Biochemist: The target is the biofilm development protein YmgB/AriR from an unclassified Enterobacter, possibly a single domain of it, and the binder is a nanobody.
Target sequence: MENNAALPSHSYQNHLYALEAEKQIISDITRELRKIKSFVTNKDIILALIHCIEQEKDALRNDIYRRALEQVVQRTPDDI
Starting nanobody: QVQLQESGGGLVQAGGSLRLSCAGSGRTSNSDFRAWFRQAPGKEREFVSSIVLDDGSTVYRDSVKGRFTIARDNAANAVYLQMNSLKPEDTAVYYCAAMDFDLDRKYWGQGTQVTVSS

Co-folded model of the target and the binder:
Amino acid sequence: MENNAALPSHSYQNHLYALEAEKQIISDITRELRKIKSFVTNKDIILALIHCIEQEKDALRNDIYRRALEQVVQRTPDDI
Amino acid sequence: QVQLQESGGGLVQAGGSLRLSCAGSGRTSNSDFRAWFRQAPGKEREFVSSIVLDDGSTVYRDSVKGRFTIARDNAANAVYLQMNSLKPEDTAVYYCAAMDFDLDRKYWGQGTQVTVSS
Repeated sequence: MENNAALPSHSYQNHLYALEAEKQIISDITRELRKIKSFVTNKDIILALIHCIEQEKDALRNDIYRRALEQVVQRTPDDI
Repeated sequence: QVQLQESGGGLVQAGGSLRLSCAGSGRTSNSDFRAWFRQAPGKEREFVSSIVLDDGSTVYRDSVKGRFTIARDNAANAVYLQMNSLKPEDTAVYYCAAMDFDLDRKYWGQGTQVTVSS
């Protein structure tokens, strides 16, 4: 658990980047995967995001990756 | 079609522990992705933790790291959430979710209530 999560003035700048960054991360991951695969699936993206989460040491960037993972999971259609 | 059944919720004092279980039935696959979400009254459902059944890779929401542990039992088609050092803010209905990567579909359980009193 990160005990130094937010500095007030820096959080405004990081918040703006975070609102766009998770979409950009998903797009970047998809583009990189298309270099080696003809079709990129939600499974591919989720596994790539999990790898990023495991490797990222910066707490803010790690949180953005986790938010991106949540977005991919939630956008997956519910079965009836 | 995957069906999910949560159990193990209840009332516990702050600092206490609970173990949630999520048993799956129907279609089974060792490559499935399982996750726990929770929803407090008046709030949006939020991610708690996930595990890839194939290789055991896990993800945790930052606020639960070090307190919650997700585990799998692939032979039983089940996942567990060990919740330690519980806080009142952990109070929520906890939902198990599974993703079927072949169909690109997501399934939810019915939820189990966890209430942490101060």
Every structure and binding effect we discuss is a computed estimate, not a measurement, and would need experiments to confirm it.

Biochemist: The first round pairs S31K with V59A, numbering straight along the chain. S31, in CDR1, has no steady contact with the target. V59, in CDR2, packs against the target's I50, I53, R66 and L69. Does the S31K+V59A variant retain less affinity than the baseline?

Structural biologist: Yes, it is predicted to retain less, so the starting design stays the baseline. The model doesn't place the variant's interface with confidence, so its new contacts are unknown. Alanine is smaller than valine and probably fills the space beside I50 and L69 less well, but S31K came along too and may share the blame.

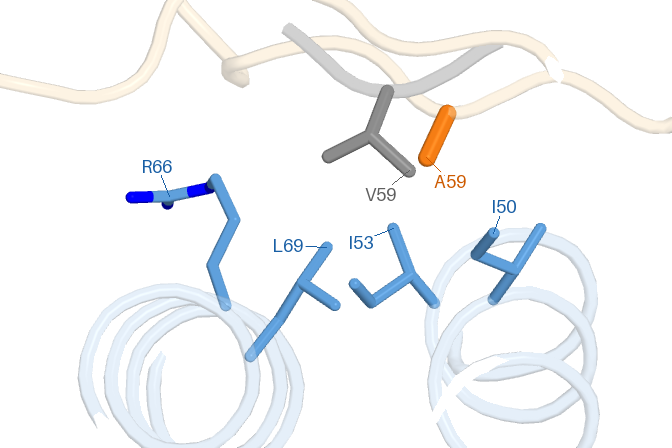
Close-up of V59A, with the old side chain in gray, the new one in orange and the target's I50, I53, R66 and L69 in blue. In every panel, a dashed line is a polar contact in that particular model; the discussion ignores those that don't recur across predictions.

Biochemist: Next is K106L, alone. K106 sits in CDR3 by the target's loop after V73 and Q74. Its side chain forms a salt bridge with D78 and H-bonds to the backbone of V73, Q74 and T76, while its own backbone H-bonds to P77 and D79. Briefly: K106L and binding?

Structural biologist: Impairs it, by prediction, and the baseline stands. The new leucine has no reliable placement. Leucine carries no charge and can't H-bond through its side chain, so the salt bridge to D78 has to go, which is the likely reason.

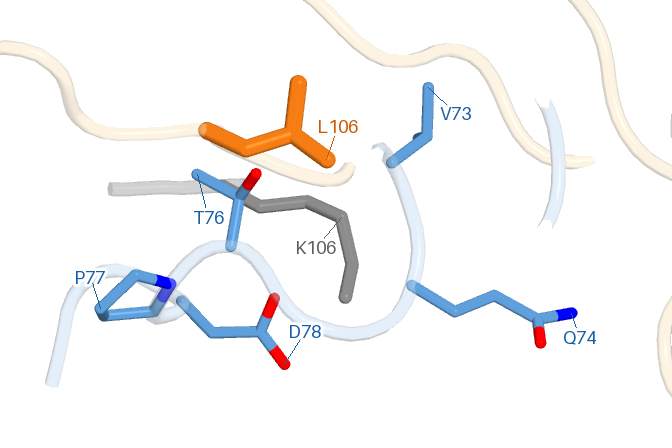
Close-up of K106L beside the target's V73, Q74, T76, P77 and D78.

Biochemist: This round has N30S+V52I+D54S+K106N. N30 and D54 have no steady target contact, V52 in CDR2 packs on the target's L47, and K106 has the contacts we just covered. If you can, please tell me: does the binder become less sticky toward the target?

Structural biologist: Yes, much less sticky in the prediction, and nothing carries forward. The modelled contacts are too uncertain to read. Asparagine is polar but neutral, so it can't replace lysine's salt bridge with D78. That may be part of the loss, though four swaps changed together.

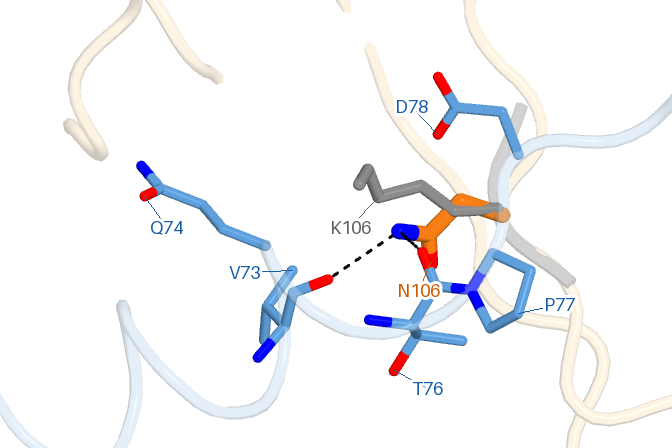
Close-up of K106N, with the target's V73, Q74, T76, P77 and D78.

Biochemist: Now S57A+F101W+R105Y+K106D. S57 in CDR2 only grazes the target's I50 and E54. In CDR3, F101 packs on K43 and I46, R105 lies against P77 and D79, and K106 is still the lysine paired with D78. I'd welcome your opinion on whether this pushes affinity up or down.

Structural biologist: Down, and far down, according to the model. The baseline is unchanged. There is no dependable pose to show what the new residues touch. An aspartate at 106 would put a negative charge near the target's acidic D78, a plausible source of repulsion, but the other swaps can't be cleared.

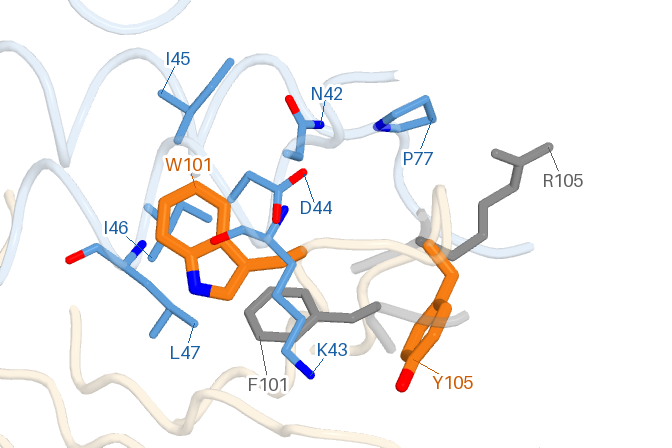
Close-up of F101W and R105Y, the variant laid onto the earlier design's pose, near the target's N42, K43, I46, L47 and P77.

Biochemist: A single swap, F33I. F33 is a CDR1 residue that packs on the target's helical I46, I50 and V73. Describe the change in predicted affinity.

Structural biologist: Predicted affinity falls steeply, so F33 stays. The variant's contacts can't be assigned. Isoleucine is also greasy, but it is smaller and has no aromatic ring, so greasiness alone seems not to be enough here. With only one swap made, the predicted loss belongs to this position.

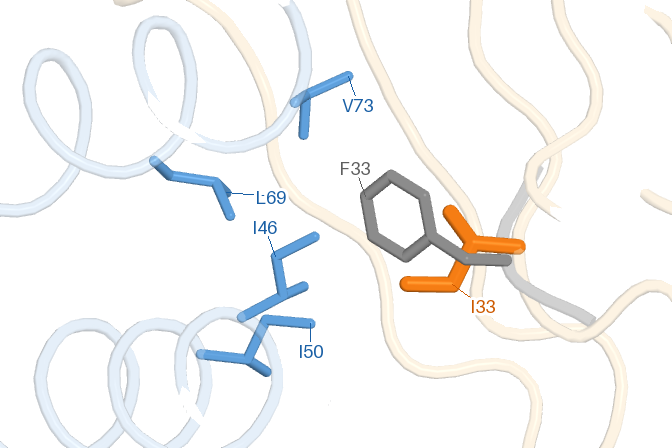
Close-up of F33I, with the target's I46, I50, L69 and V73.

Biochemist: Back to 106 with K106R, again alone. The lysine being replaced has its salt bridge to D78 and its H-bonds to the loop backbone. Any binding benefit from keeping the positive charge but changing the shape?

Structural biologist: None. It's a predicted liability, and K106 stays in the baseline. The arginine's placement is uncertain. Since arginine is also positive, charge by itself doesn't seem to satisfy this site. Its larger, differently shaped end group may fit less well.

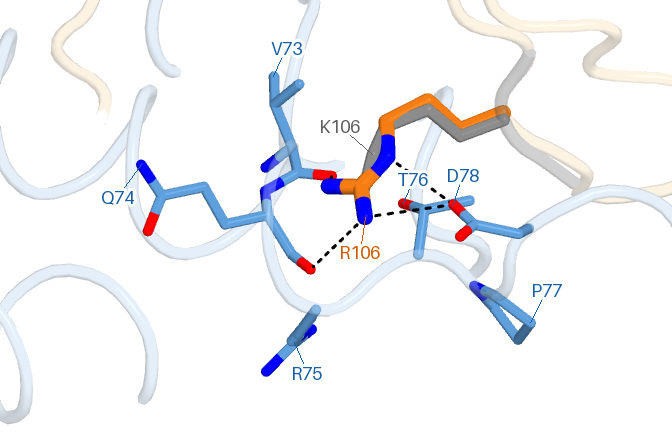
Close-up of K106R, with the target's V73, Q74, R75, T76, P77 and D78.

Biochemist: F33Y+S57V+F101I+R105P is next. F33 packs on I46, I50 and V73, S57 brushes I50 and E54, F101 packs on K43 and I46, and R105 rests on P77 and D79. Does this variant hold less affinity than the baseline?

Structural biologist: Yes, far less is expected, and all four swaps are dropped. The contacts aren't resolved with any confidence. Tyrosine keeps the ring at 33 but adds a polar hydroxyl, and isoleucine removes the ring at 101. Either could hurt, and the round can't say which swap matters most.

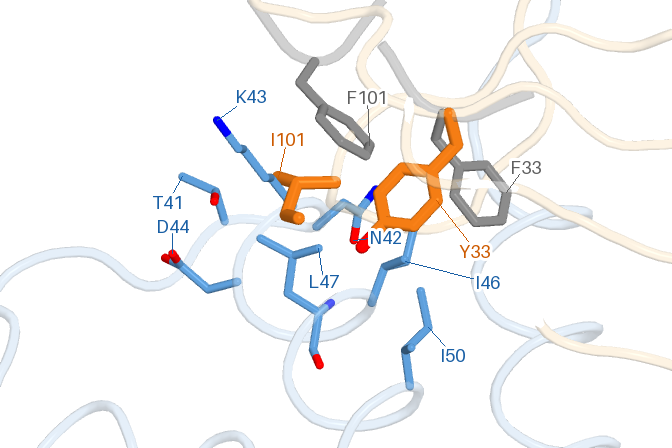
Close-up of F101I and F33Y, the variant laid onto the earlier design's pose, near the target's N42, K43, I46, L47 and I50.

Biochemist: Now two CDR3 neighbors, D104N+R105L. D104 packs on the target's N42 and H-bonds to it. R105 packs on P77 and D79. Briefly: what happens to binding?

Structural biologist: It is badly impaired in the prediction, and the baseline holds. The new contacts are unclear. Leucine gives up arginine's positive charge beside the acidic D79, which may contribute, but the pairing leaves the cause open.

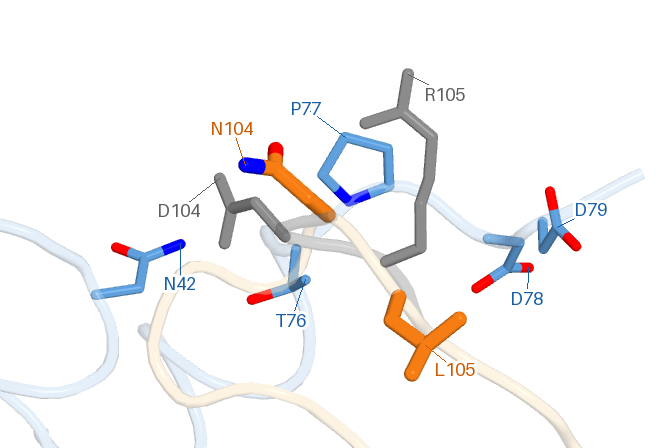
Close-up of R105L and D104N, the variant laid onto the earlier design's pose, with the target's N42, T76, P77, D78 and D79.

Biochemist: S31W, alone. That CDR1 serine has no steady contact with the target. Does the binder become less sticky with a big aromatic there?

Structural biologist: No, about equally sticky by prediction, so S31 stays. The tryptophan finds no steady target contact either, and the only listed change is that framework F37 loses its packing on Q74. A large side chain probably adds little where it doesn't reach the target.

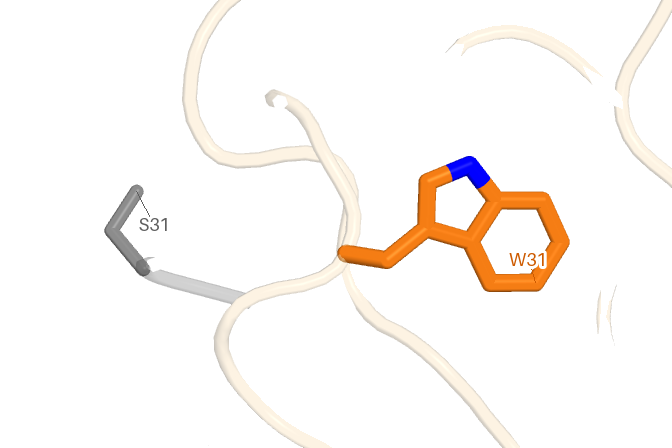
Close-up of S31W, the old binder laid onto the new pose, with no target residue close enough to be drawn.

Biochemist: S57R, also alone. The serine merely grazes I50 and E54 on the target's helices. Up or down?

Structural biologist: Up, in the prediction, and S57R becomes part of the baseline. R57 now packs on I50 and forms a salt bridge with E54. A long, positive side chain next to an acidic residue is the likely reason, and no other swap competes for the credit.

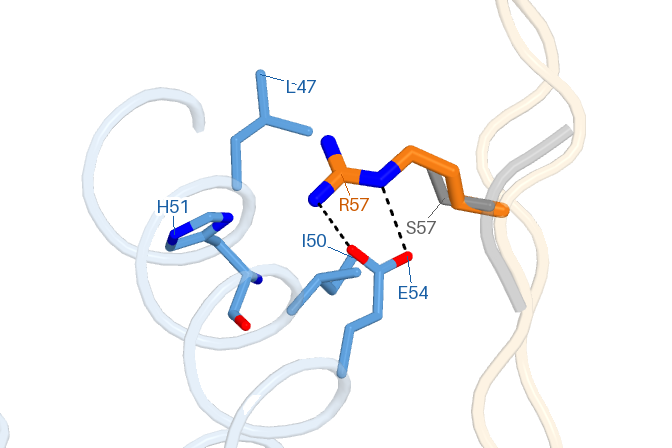
Close-up of S57R, with the target's L47, I50, H51 and E54.

Biochemist: Onto that R57 design go M99I+L103R, both in CDR3. M99 packs on I46, V73 and T76, while L103 has no steady target contact. Describe the change in predicted affinity.

Structural biologist: Predicted affinity rises, and both swaps join the baseline. The contacts don't explain it well. I99 keeps V73 and T76 but loses I46, and R103 gains no steady contact. Elsewhere, D32 loses a salt bridge with K43, and K106 no longer packs on D78 though their salt bridge remains. The credit belongs to the pair.

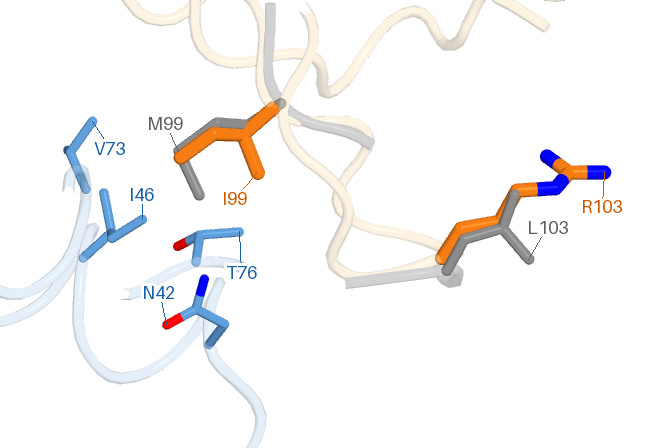
Close-up of M99I and L103R, with the target's N42, I46, V73 and T76.

Biochemist: From there, S31V+R57K+F101L+K106D. S31 now skims K43, R57 has its I50 packing and E54 salt bridge, F101 packs on K43 and I46, and K106 still pairs with D78 and H-bonds to the loop. Any binding benefit?

Structural biologist: None. It's a large predicted liability, so the baseline keeps all four old residues. The variant's contacts can't be trusted. As before, aspartate at 106 would bring like charges together near D78, a reasonable suspect within a mixed group.

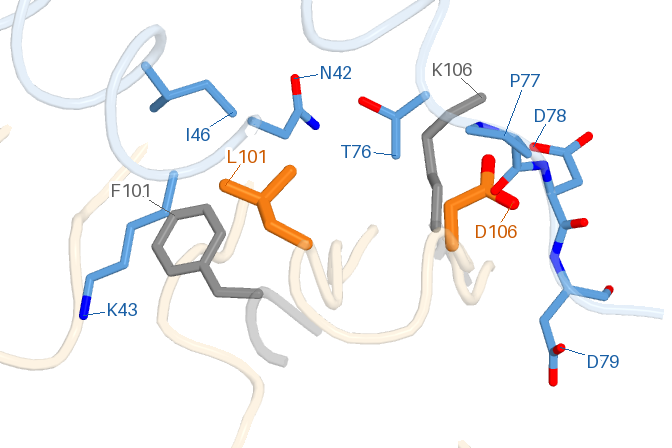
Close-up of K106D and F101L, the variant laid onto the earlier design's pose, with the target's N42, K43, I46, T76, P77, D78 and D79.

Biochemist: S29F+R34M+D104N+Y107A now. S29 and R34, both in CDR1, have no steady target contact. D104 packs on N42, with no H-bond in the current model, and Y107 packs on D79. Does this variant retain less affinity than the baseline?

Structural biologist: No, it is predicted to hold more, and all four swaps carry forward. F29 now packs on D79, while A107 has let go of it. N104 packs on N42 and H-bonds to it, and M34 touches nothing steadily. The regained polar contact at N42 may help, but no single swap can claim the gain.

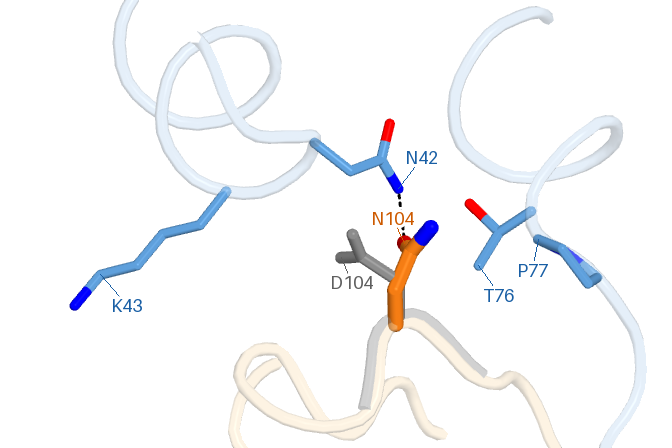
Close-up of D104N, with the target's N42, K43, T76 and P77.

Biochemist: With those in place, I99W+K106N. I99 packs on V73 and T76. K106 packs on V73, Q74 and T76, and it keeps its D78 salt bridge and loop H-bonds. Briefly: effect on binding?

Structural biologist: Strongly impaired, by prediction, and neither swap is kept. W99 still packs on V73 and T76. N106 keeps the backbone H-bonds to P77 and D79 and a side-chain H-bond to the backbone of T76, but loses the D78 salt bridge and its packing on V73 and Q74. R57 also stops packing on I50. The lost charge pair is a likely factor, with tryptophan's bulk another.

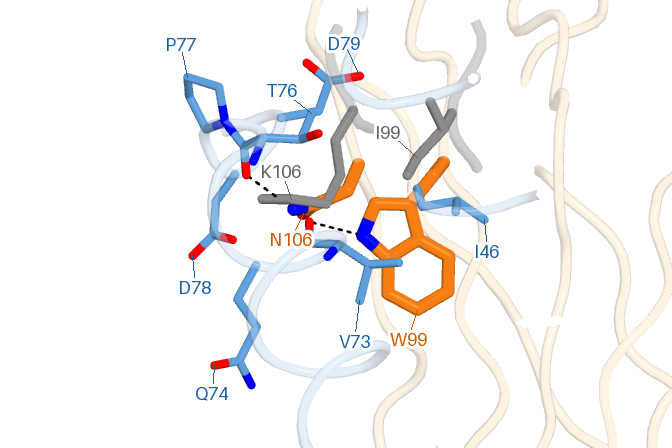
Close-up of K106N and I99W, with the target's I46, V73, Q74, T76, P77, D78 and D79.

Biochemist: R57L+K106M trades two positive side chains for greasy ones. R57 pairs with E54 and packs on I50, and K106 pairs with D78. Does the binder become less sticky?

Structural biologist: Yes, less sticky in the prediction, so both charges stay. L57 still packs on I50, and M106 on V73 and T76, with its backbone H-bonds to P77 and D79 intact. What disappears is both salt bridges, the probable reason, though the two losses can't be weighed separately.

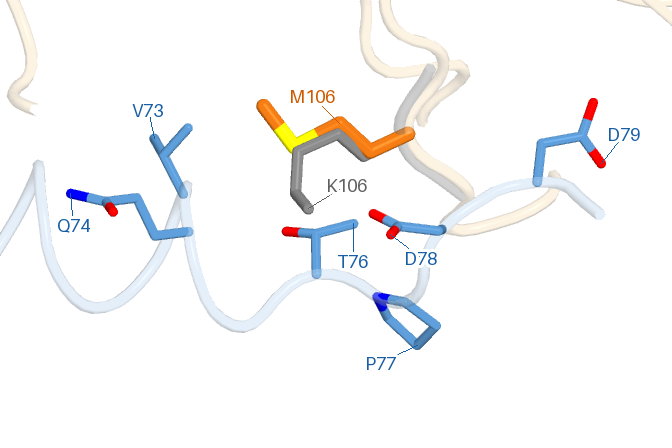
Close-up of K106M, with the target's V73, Q74, T76, P77, D78 and D79.

Biochemist: F101D+N104F is next. F101 packs on K43 and I46, and N104 packs on N42 and H-bonds to it. Up or down?

Structural biologist: Far down, the model suggests, and the baseline stays put. D101 does form a salt bridge with K43 but no longer packs on I46. F104 shifts to F39 and T41, abandoning N42. F29 loses D79, and I99 loses V73 and T76. The new charge pair apparently doesn't make up for the lost packing and polar contact.

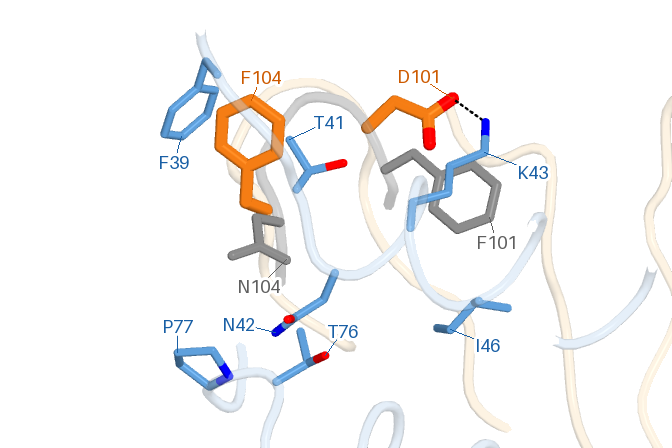
Close-up of N104F and F101D, with the target's F39, T41, N42, K43, I46, T76 and P77.

Biochemist: Then V52G+F101W+R103Q+N104D. V52 packs on L47, F101 on K43 and I46, R103 now has a salt bridge with D79, and N104 has its N42 contacts. Describe the predicted change.

Structural biologist: Predicted affinity falls sharply, and none of the four is kept. W101 still packs on K43 and I46. G52, having no side chain, loses L47, Q103 barely reaches D79, and D104 only skims N42, T76 and P77. Those losses plausibly add up, but the round can't rank them.

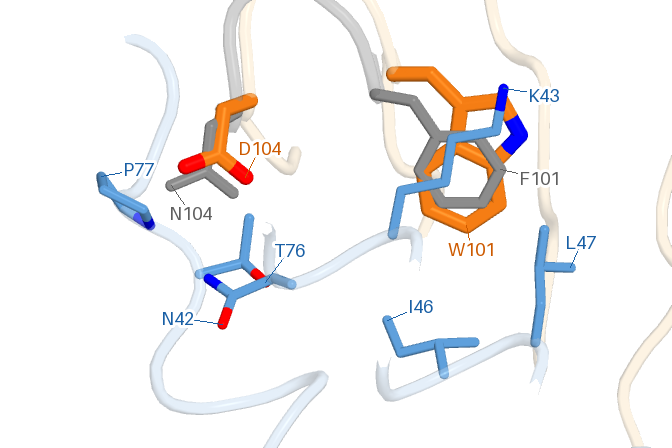
Close-up of F101W and N104D, with the target's N42, K43, I46, L47, T76 and P77.

Biochemist: So which design finishes as the best?

Structural biologist: The baseline that went into that last round. It carries S29F, R34M, S57R, M99I, L103R, D104N and Y107A, and is predicted to bind far better than the start.
Final nanobody: QVQLQESGGGLVQAGGSLRLSCAGSGRTFNSDFMAWFRQAPGKEREFVSSIVLDDGRTVYRDSVKGRFTIARDNAANAVYLQMNSLKPEDTAVYYCAAIDFDRNRKAWGQGTQVTVSS

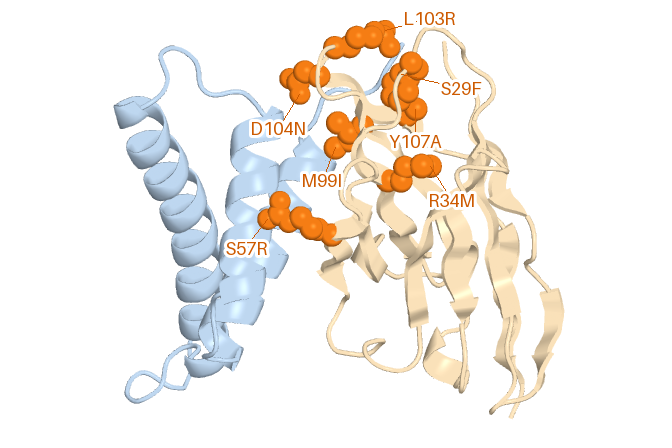
The whole final complex, target in pale blue and binder in pale orange, with the side chains that differ from the start as orange spheres.

Biochemist: What does this target want from a binder, then?

Structural biologist: The predictions favor a greasy core with well-placed charges around it. F33 should stay phenylalanine: isoleucine alone costs a lot, and tyrosine appears only in a losing group. F101 covers K43 and I46, and every replacement sits in a losing group, so its need for an aromatic ring is likely but not isolated. V52 and V59 fill space by L47 and by I53 and L69, and I99 packs on V73 and T76.

Biochemist: And the charged and polar positions?

Structural biologist: K106 is the most clearly tested. Leucine and arginine each do worse alone, so the site seems to want lysine itself, for both its charge and its fit against D78 and the loop. Position 57 wants a long positive side chain reaching E54, and arginine helps on its own. R103 and R105 suit the acidic end of the target around D79, though neither was tested alone. Asparagine at 104 suits N42 in the best design, yet D104N also appears in a losing pair, so that advice is tentative.

Biochemist: What should be avoided?

Structural biologist: Acidic residues facing D78 and D79, neutral swaps that give up the salt bridges to E54 or D78, and trimming the side chains that pack on the helices. Bulk at position 31 looks unrewarding, since tryptophan there changes almost nothing.